# A helical minibinder against a bacterial ribosomal subunit interface protein

The starting design was an 84-residue minibinder built from four helices. It had no well-defined position on its target, a bacterial ribosomal subunit interface protein.

Target sequence, possibly a single domain: MQIIIKGLKGFNVYKETESYILKKFQKFEKMVKEPAILELTLAHTHASKQTIDKVIHLTFTMPGLKKSEHLEEISIHFEESVDLLQERFENFLRRSKEKRIESARHPKKYYTAKRLEEEAGEI

Starting binder: MSELEKLAKEELAFFKRMHKKRIGPVTKEVEELAKEVIKLAIKDIEEAAEIIDKLAKSNNEQYRFVASMGIRFIRIIKRYKAEQ

In silico complex, binder last:
């Protein structure tokens, strides 16, 4: 999985913050299909709450996703936003896996069998 | 249950999980405060924002974490209303 970490409009991301992101997201390398791209964009928001302004936007794509996934968290510290995003991203990957397993259990043969019954004039 | 009430329950559950991971088990006082912030945000976003601002400026880490949850939930409400 390619992990891209950047600041919005050239905002400088400290090495310590970058290392924390890599550490917290490395466990997901084995949970994704390649090529997979995870991009985290760090920013300060213009929200009225100046102390709670450390925003991270997460964008994720991999083979089999119909569209990219977008997650966002805000907190007092970037490291806190990272921890919140990790939890939301893990939940996303688990839901995606469960949805894929459920799709495999709703076989095309059920749809085909229903179609054939309709054509035969099922009561 | 309304869609906003469902979103409120989900965000409170997420808040309690992250509070436990970041700070420690949520106290009854902090959980009740989080519930009141959510309830107020559904009723009156502007009044909720004022309370959230006061919590964000507190020396109490738990109150600041409630404020962070409140901001996230206001964003959820605004998105929900924009989609109506």
């Amino acid at each position: 999985m390619q992990i891209i970490i950047k600041g919005l409009k050239g905002f400088n991301v400290y090495k310590e913050t970058e290392s924390y992101i890599l550490k917290k997201f490395q466990k997901f390398e084995k949970m994704v299909k390649e090529p997979a791209i995870l991009e985290l964009t760090l920013a300060h928001t213009h929200a009225s709450k100046q102390t709670i302004d450390k925003v991270i936007h997460l964008t994720f794509t991999m083979p089999g996703l119909k569209k990219s996934e977008h997650l966002e968290e805000i907190s007092i510290h970037f490291e806190e936003s990272v921890d919140l995003l990790q939890e939301r991203f893990e939940n996303f990957l688990r839901r995606s896996k469960e949805k894929r397993i459920e799709s495999a259990r709703h076989p095309k043969k059920y749809y085909t069998a229903k179609r054939l019954e309709e054509e035969a004039g099922e009561i | 249950m309304s869609e906003l009430e469902k979103l409120a329950k989900e965000e409170l559950a997420f808040f309690k999980r992250m509070h436990k991971k970041r700070i420690g088990p949520v106290t009854k006082e902090v959980e009740e405060l989080a519930k009141e912030v959510i309830k107020l945000a559904i009723k009156d976003i502007e009044e909720a924002a004022e309370i959230i601002d006061k919590l964000a400026k507190s020396n109490n880490e738990q109150y600041r974490f409630v404020a962070s949850m409140g901001i996230r939930f206001i964003r959820i409400i605004k998105r929900y209303k924009a989609e109506q």

Nothing described here was made or assayed, and all structures and effects on binding were computed. Each candidate was compared with its parent, the best design up to that point. Changes always refer to binder residues.

## E11L and R22N

The first candidate replaced two charged residues of helix 1, neither with assignable contacts in the unplaced parent. The pair was expected to hurt binding. The binder still found no definite position, leaving no contacts to explain the result.

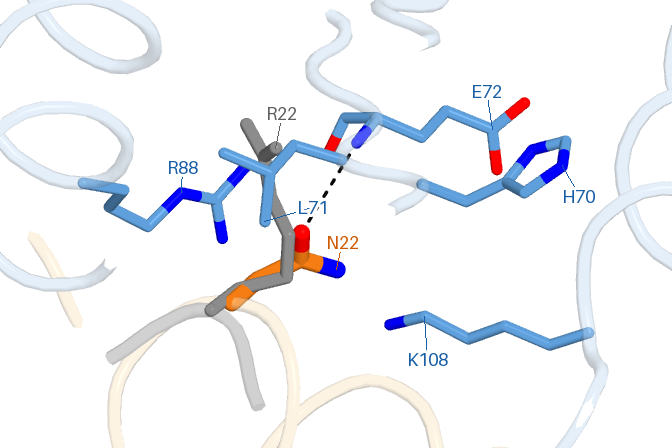
R22N near target H70, L71, E72, R88 and K108, with the parent overlaid on the new pose, the old side chain gray, the new one orange and target residues blue. Only one of the repeated predictions is pictured each time, with dashes for its possible hydrogen bonds; the text counts only contacts that most of the models share.

## K21Y and R22P

These changes removed neighboring positive charges from helix 1, again with no known partners. Affinity was expected to fall. Placement remained uncertain, and although proline can disrupt a helix, its effect could not be separated from that of the tyrosine.

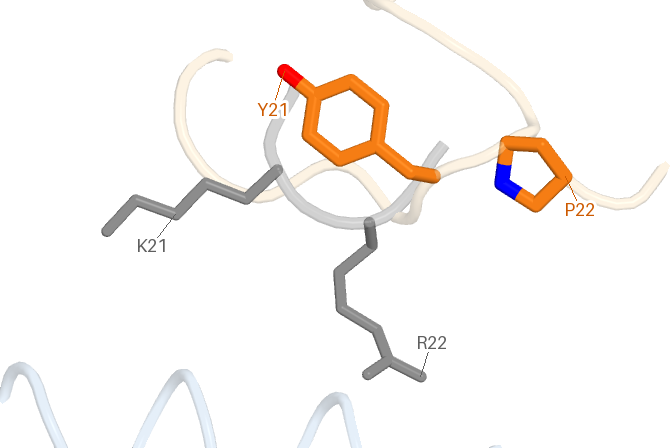
K21Y and R22P, with the parent overlaid on the new pose and no target residue close enough to draw.

## L7M and T27S

L7 lay in helix 1 and T27 in the following loop, both without defined contacts. Together, these conservative changes were expected to enhance affinity, and the candidate became the parent. The binder now had a defined pose, yet neither M7 nor S27 touched the target consistently. Any benefit was presumably indirect and could not be assigned to either change alone.

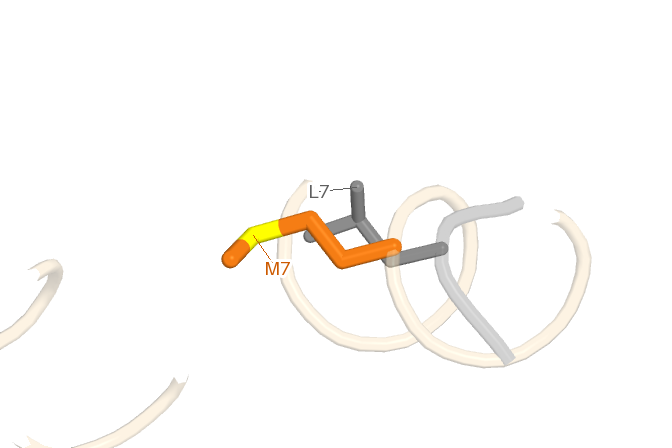
L7M, with no target residue close enough to draw.

## F14Y

In helix 1, F14 rested against L84, E87 and R88 of a target helix. Adding a hydroxyl to its ring was expected to reduce affinity sharply. The binder lost its defined pose, suggesting that this site had little room for an extra polar atom or no way to satisfy it.

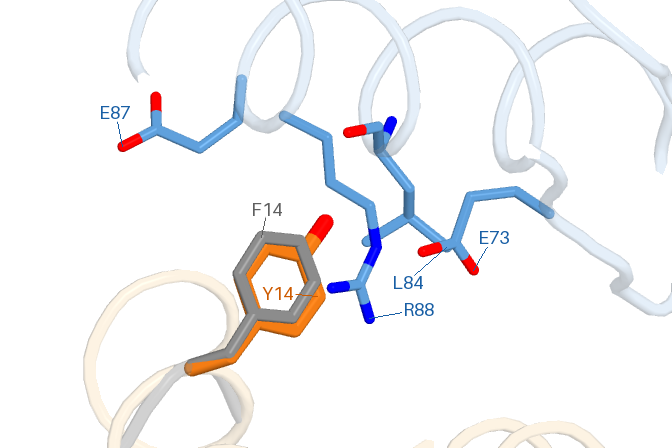
F14Y overlaid on the parent's pose, with target E73, L84, E87 and R88.

## R17H

R17, also in helix 1, formed a salt bridge with target E87. Histidine was expected to make little difference, and the parent was kept. H17 lay against E87 and hydrogen-bonded to it, which may have made up for the lost ion pair.

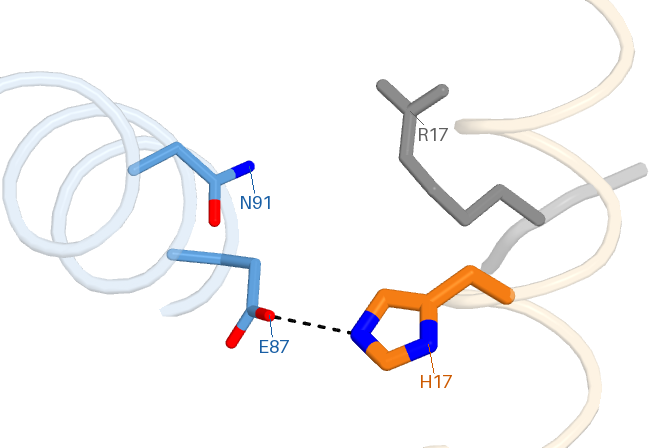
R17H with target E87 and N91.

## K57Q and E83S

K57 in helix 3 grazed target T51, while E83 in the binder's helix 4 had no lasting contact. Predicted affinity stayed about the same, and neither change was retained. Both new residues stood clear of the target, and binder R75 lost its contact with target I74. These positions appeared peripheral.

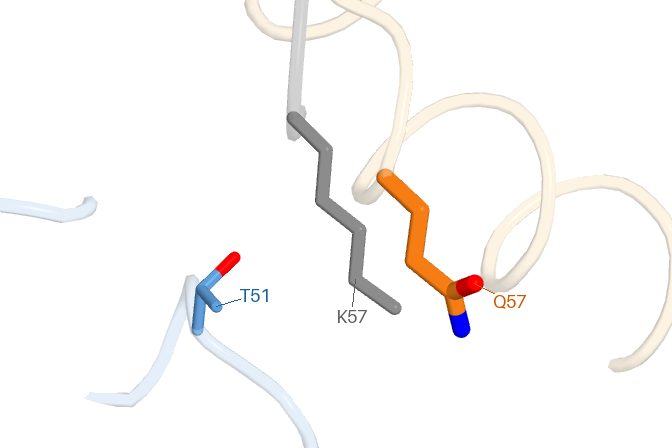
K57Q with target T51.

## A56E and K57Q

Here K57Q was paired with a change at neighboring A56, which touched I52 in a target loop. The combination was expected neither to help nor to hurt, so the parent stood. E56 lay along target Q50, T51 and I52, hydrogen-bonding to T51 and to the backbone of T51 and I52. Q57 made no steady contact, and binder R75 again left target I74. The new hydrogen bonds may only have replaced bonds to water.

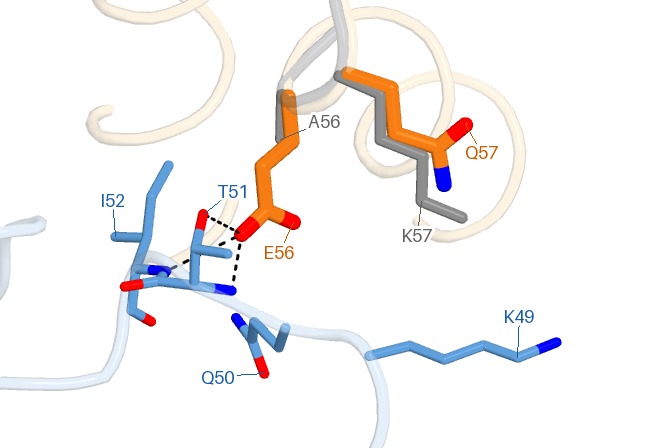
A56E and K57Q with target K49, Q50, T51 and I52, the parent overlaid on the new pose.

## M69R

M69 in helix 4 had no persistent partner on the target. Arginine here was expected to enhance affinity greatly, and this candidate became the parent. R69 formed a salt bridge with target E73, hydrogen-bonded to the backbone of I74 and lay against L84. Its long, charged side chain thus engaged both a target strand and the adjacent helix, apparently outweighing the nearby positive charge of target R88.

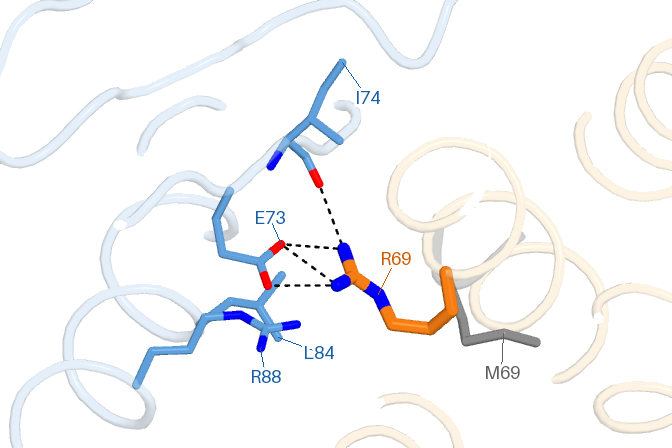
M69R with target E73, I74, L84 and R88.

## F65M

F65, one turn away in helix 4, leaned on target L84. Exchanging it for methionine was expected to hurt badly. M65 did not hold that contact. Binder S68 gained a hydrogen bond to the backbone of target I74 but left I52, and binder R72 came away from I74. A flexible nonpolar chain seemed a poor substitute for the broad, rigid ring.

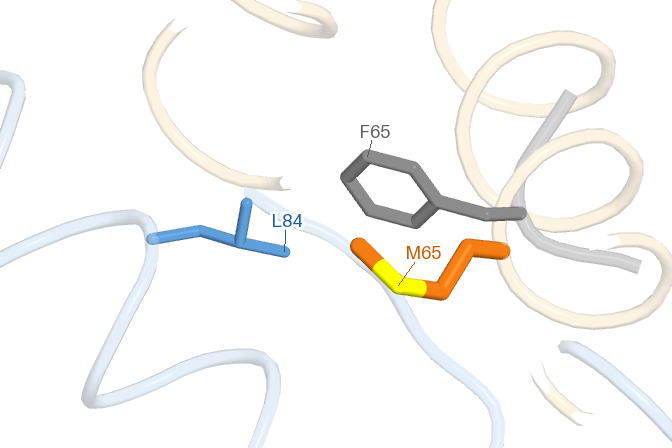
F65M with target L84.

## F65H

The next candidate put a smaller, more polar ring in place of the same phenylalanine beside target L84. A large loss of affinity was expected. H65 made no steady contact, although binder S68 again bonded to the backbone of target I74. Taken with methionine, this suggested that the position needed both ring shape and nonpolar surface.

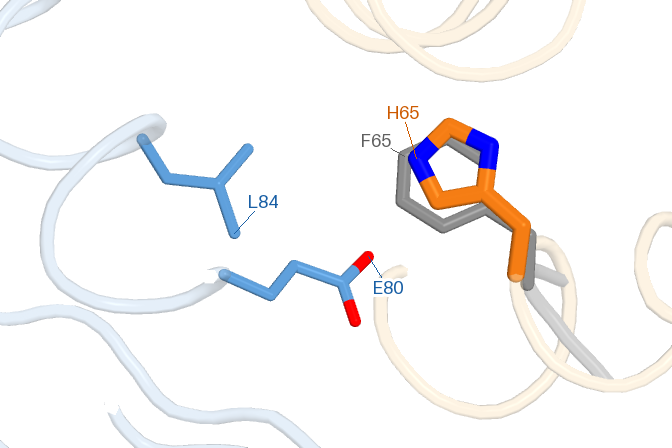
F65H with target E80 and L84.

## R72L and R79L

Both arginines, in helix 4, formed salt bridges with target E72. R72 also hydrogen-bonded to that residue's backbone, lay along target E72, E73 and I74, and sat near target R88. Replacing both was expected to leave affinity roughly unchanged, and the parent was kept.

L72 still covered the same stretch of strand, while L79 had no steady contact. Binder R69 lost touch with target L84, and binder R75 with I74. The salt bridges may have been worth little, or their loss may have been offset by less repulsion from R88.

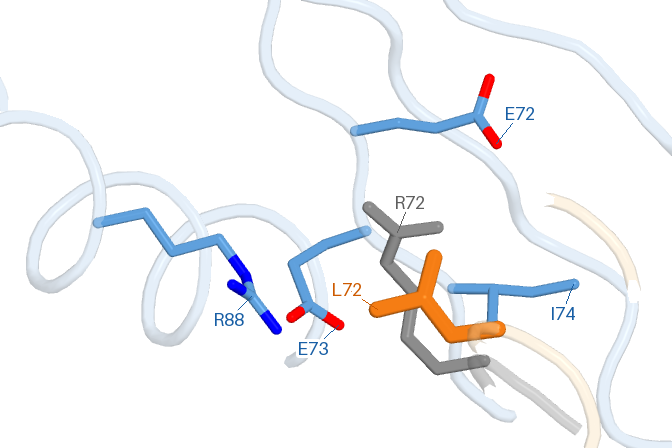
R72L with target E72, E73, I74 and R88.

## E11Q

E11 in helix 1 made a salt bridge with target R88. Glutamine, similar in size but neutral, was expected to reduce affinity severely. Q11 only brushed R88, while binder S68 lost contact with target I52 and binder R72 with E73. The charge itself probably mattered, perhaps because it also countered R88 where binder arginines approached it.

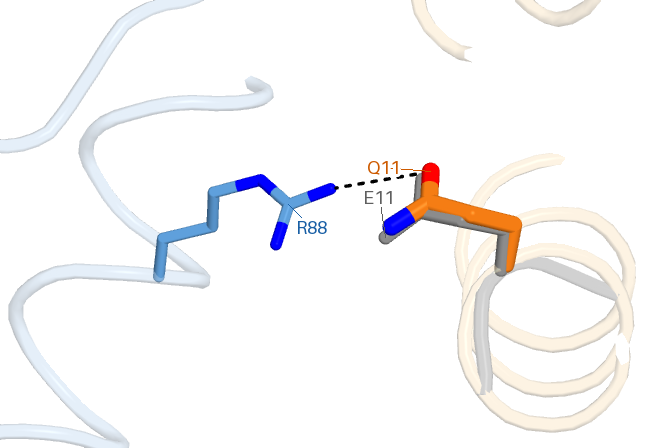
E11Q with target R88, the parent overlaid on the new pose.

## F14Y and R69F

This candidate altered F14, which lay against target L84, E87 and R88, and R69, which engaged target E73, I74 and L84. Binding was expected to suffer greatly. No reliable pose remained. F14Y alone had done the same to an earlier parent, so the result revealed little about phenylalanine at position 69.

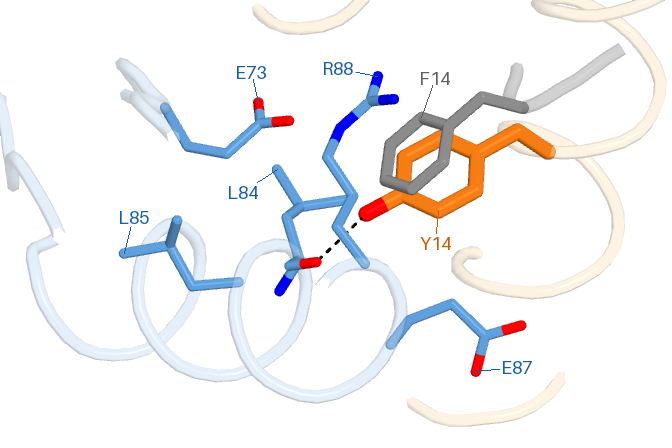
F14Y with target E73, L84, L85, E87 and R88.

## R69A

Alanine removed the side chain that linked helix 4 to target E73, I74 and L84. The change was expected to hurt severely. A69 had no steady contact, and the losses spread: binder F65 left target L84, S68 left I52, and R72 lost its salt bridge to E72. Binder M18 and R72 gained contacts with target D83 and L84, respectively. R69 therefore seemed to position its neighbors as well as make its own bonds.

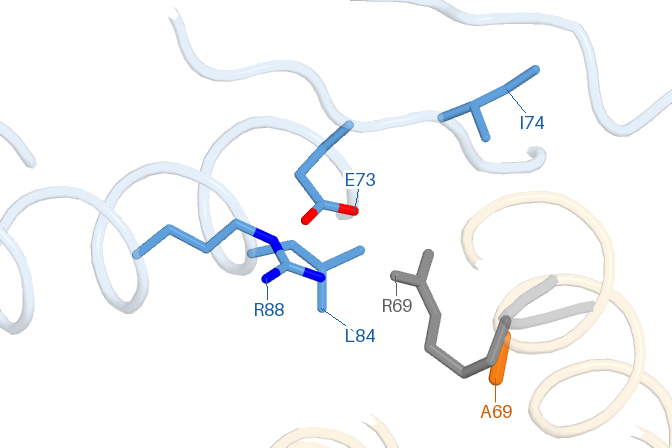
R69A with target E73, I74, L84 and R88.

## M18K

M18 in helix 1 nestled against target L84 and E87. Lysine was expected to reduce affinity, and the parent stayed. K18 scarcely reached E87, binder R17 and K21 lost their salt bridges to it, and binder R69 left L84. Binder H19 picked up a hydrogen bond to E87, and binder R72 met target R88. Despite the nearby acid, the position seemed to favor a nonpolar side chain that could cover L84.

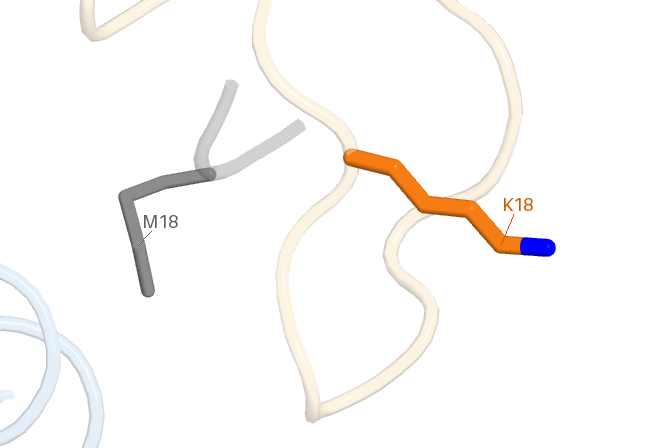
M18K, with the parent overlaid on the new pose and no target residue close enough to draw.

## F14Q

Glutamine replaced the ring that rested on target L84, E87 and R88. The expected result was a steep drop in affinity. As with tyrosine, the binder could no longer be placed reliably, consistent with a site suited to a wholly nonpolar ring.

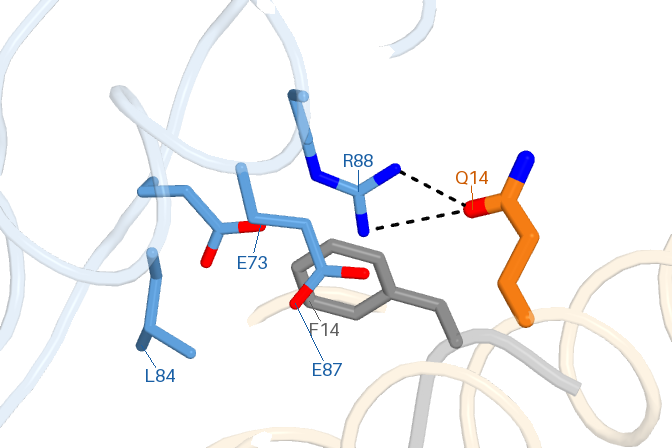
F14Q with target E73, L84, E87 and R88.

## M18R and R75N

M18 touched target L84 and E87, while R75 in helix 4 formed a salt bridge with target E72 and lay against I74. Changing both was expected to hurt greatly. The defined pose disappeared. A charge at position 18 was a plausible cause, given M18K, but R75N was never tried alone and may have contributed.

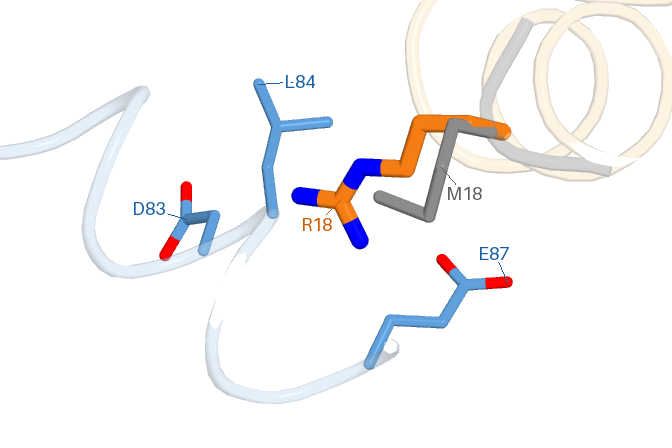
M18R with target D83, L84 and E87.

## R72A

This change trimmed the arginine that ran along target E72, E73 and I74 and bonded to E72. Little effect on affinity was expected, and the parent was retained. A72 only skimmed E73 and I74. Elsewhere, binder E11 lay near the like charge of target E73, and binder D53 touched target K49. As the leucine variant had suggested, R72 apparently added little overall despite its extensive contacts.

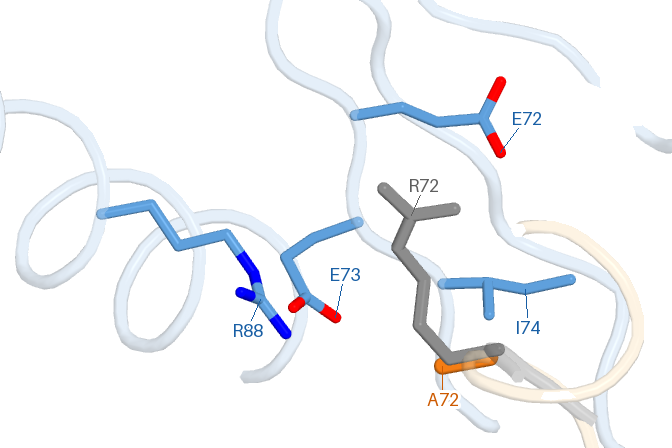
R72A with target E72, E73, I74 and R88.

## I71P

I71 in helix 4 sat against target I52 and I74. Proline was expected to weaken binding, and the change was not kept. P71 touched the same residues, but the pose shifted. Binder S68 moved from target I52 to S75, and binder R72 lost its salt bridge to E72 and its contact with E73. Binder M18 and A56 met target D83 and T51, respectively. Proline, which lacks a backbone amide hydrogen, probably distorted the helix.

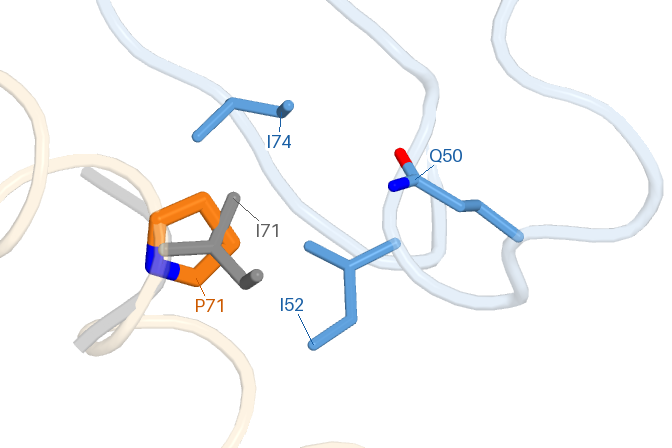
I71P with target Q50, I52 and I74.

## The resulting design

The best design carried L7M, T27S and M69R. It had a well-defined modelled interface and was expected to bind far better than the starting design.

Final binder: MSELEKMAKEELAFFKRMHKKRIGPVSKEVEELAKEVIKLAIKDIEEAAEIIDKLAKSNNEQYRFVASRGIRFIRIIKRYKAEQ

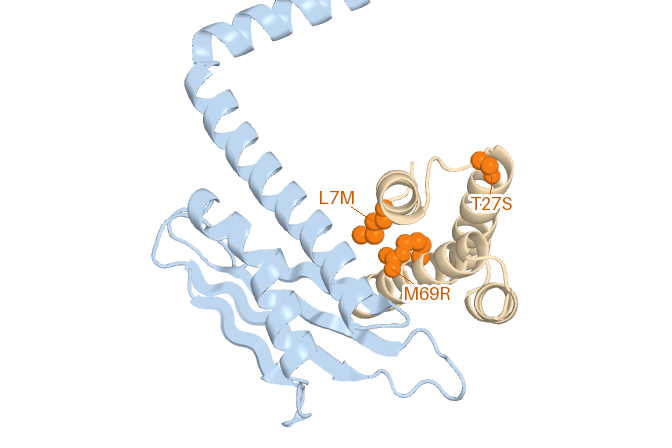
The final complex, with the target pale blue, the binder pale orange and side chains that differ from the start as orange spheres.

## What the target wants from a binder

The predictions favored nonpolar cover for target L84, supplied by binder helices 1 and 4. That meant phenylalanine at binder positions 14 and 65 and methionine at 18. Beside this patch, they favored glutamate at 11 to pair with target R88, and arginine at 69 to reach target E73 and the backbone of I74. Isoleucine at 71, in an unbroken helix, suited target I52 and I74.

Other contacts appeared more flexible. Binder R17, R72 and R79 could be replaced with little predicted effect, and extra hydrogen bonds from position 56 brought no evident gain. Binder K21, R22 and R75 formed salt bridges with target E87, E80 and E72, respectively, but none was changed alone, so their value remained uncertain.

The predictions argued against polar groups at 14, methionine or histidine at 65, positive charge at 18, loss of the charge at 11, a short side chain at 69 and proline at 71.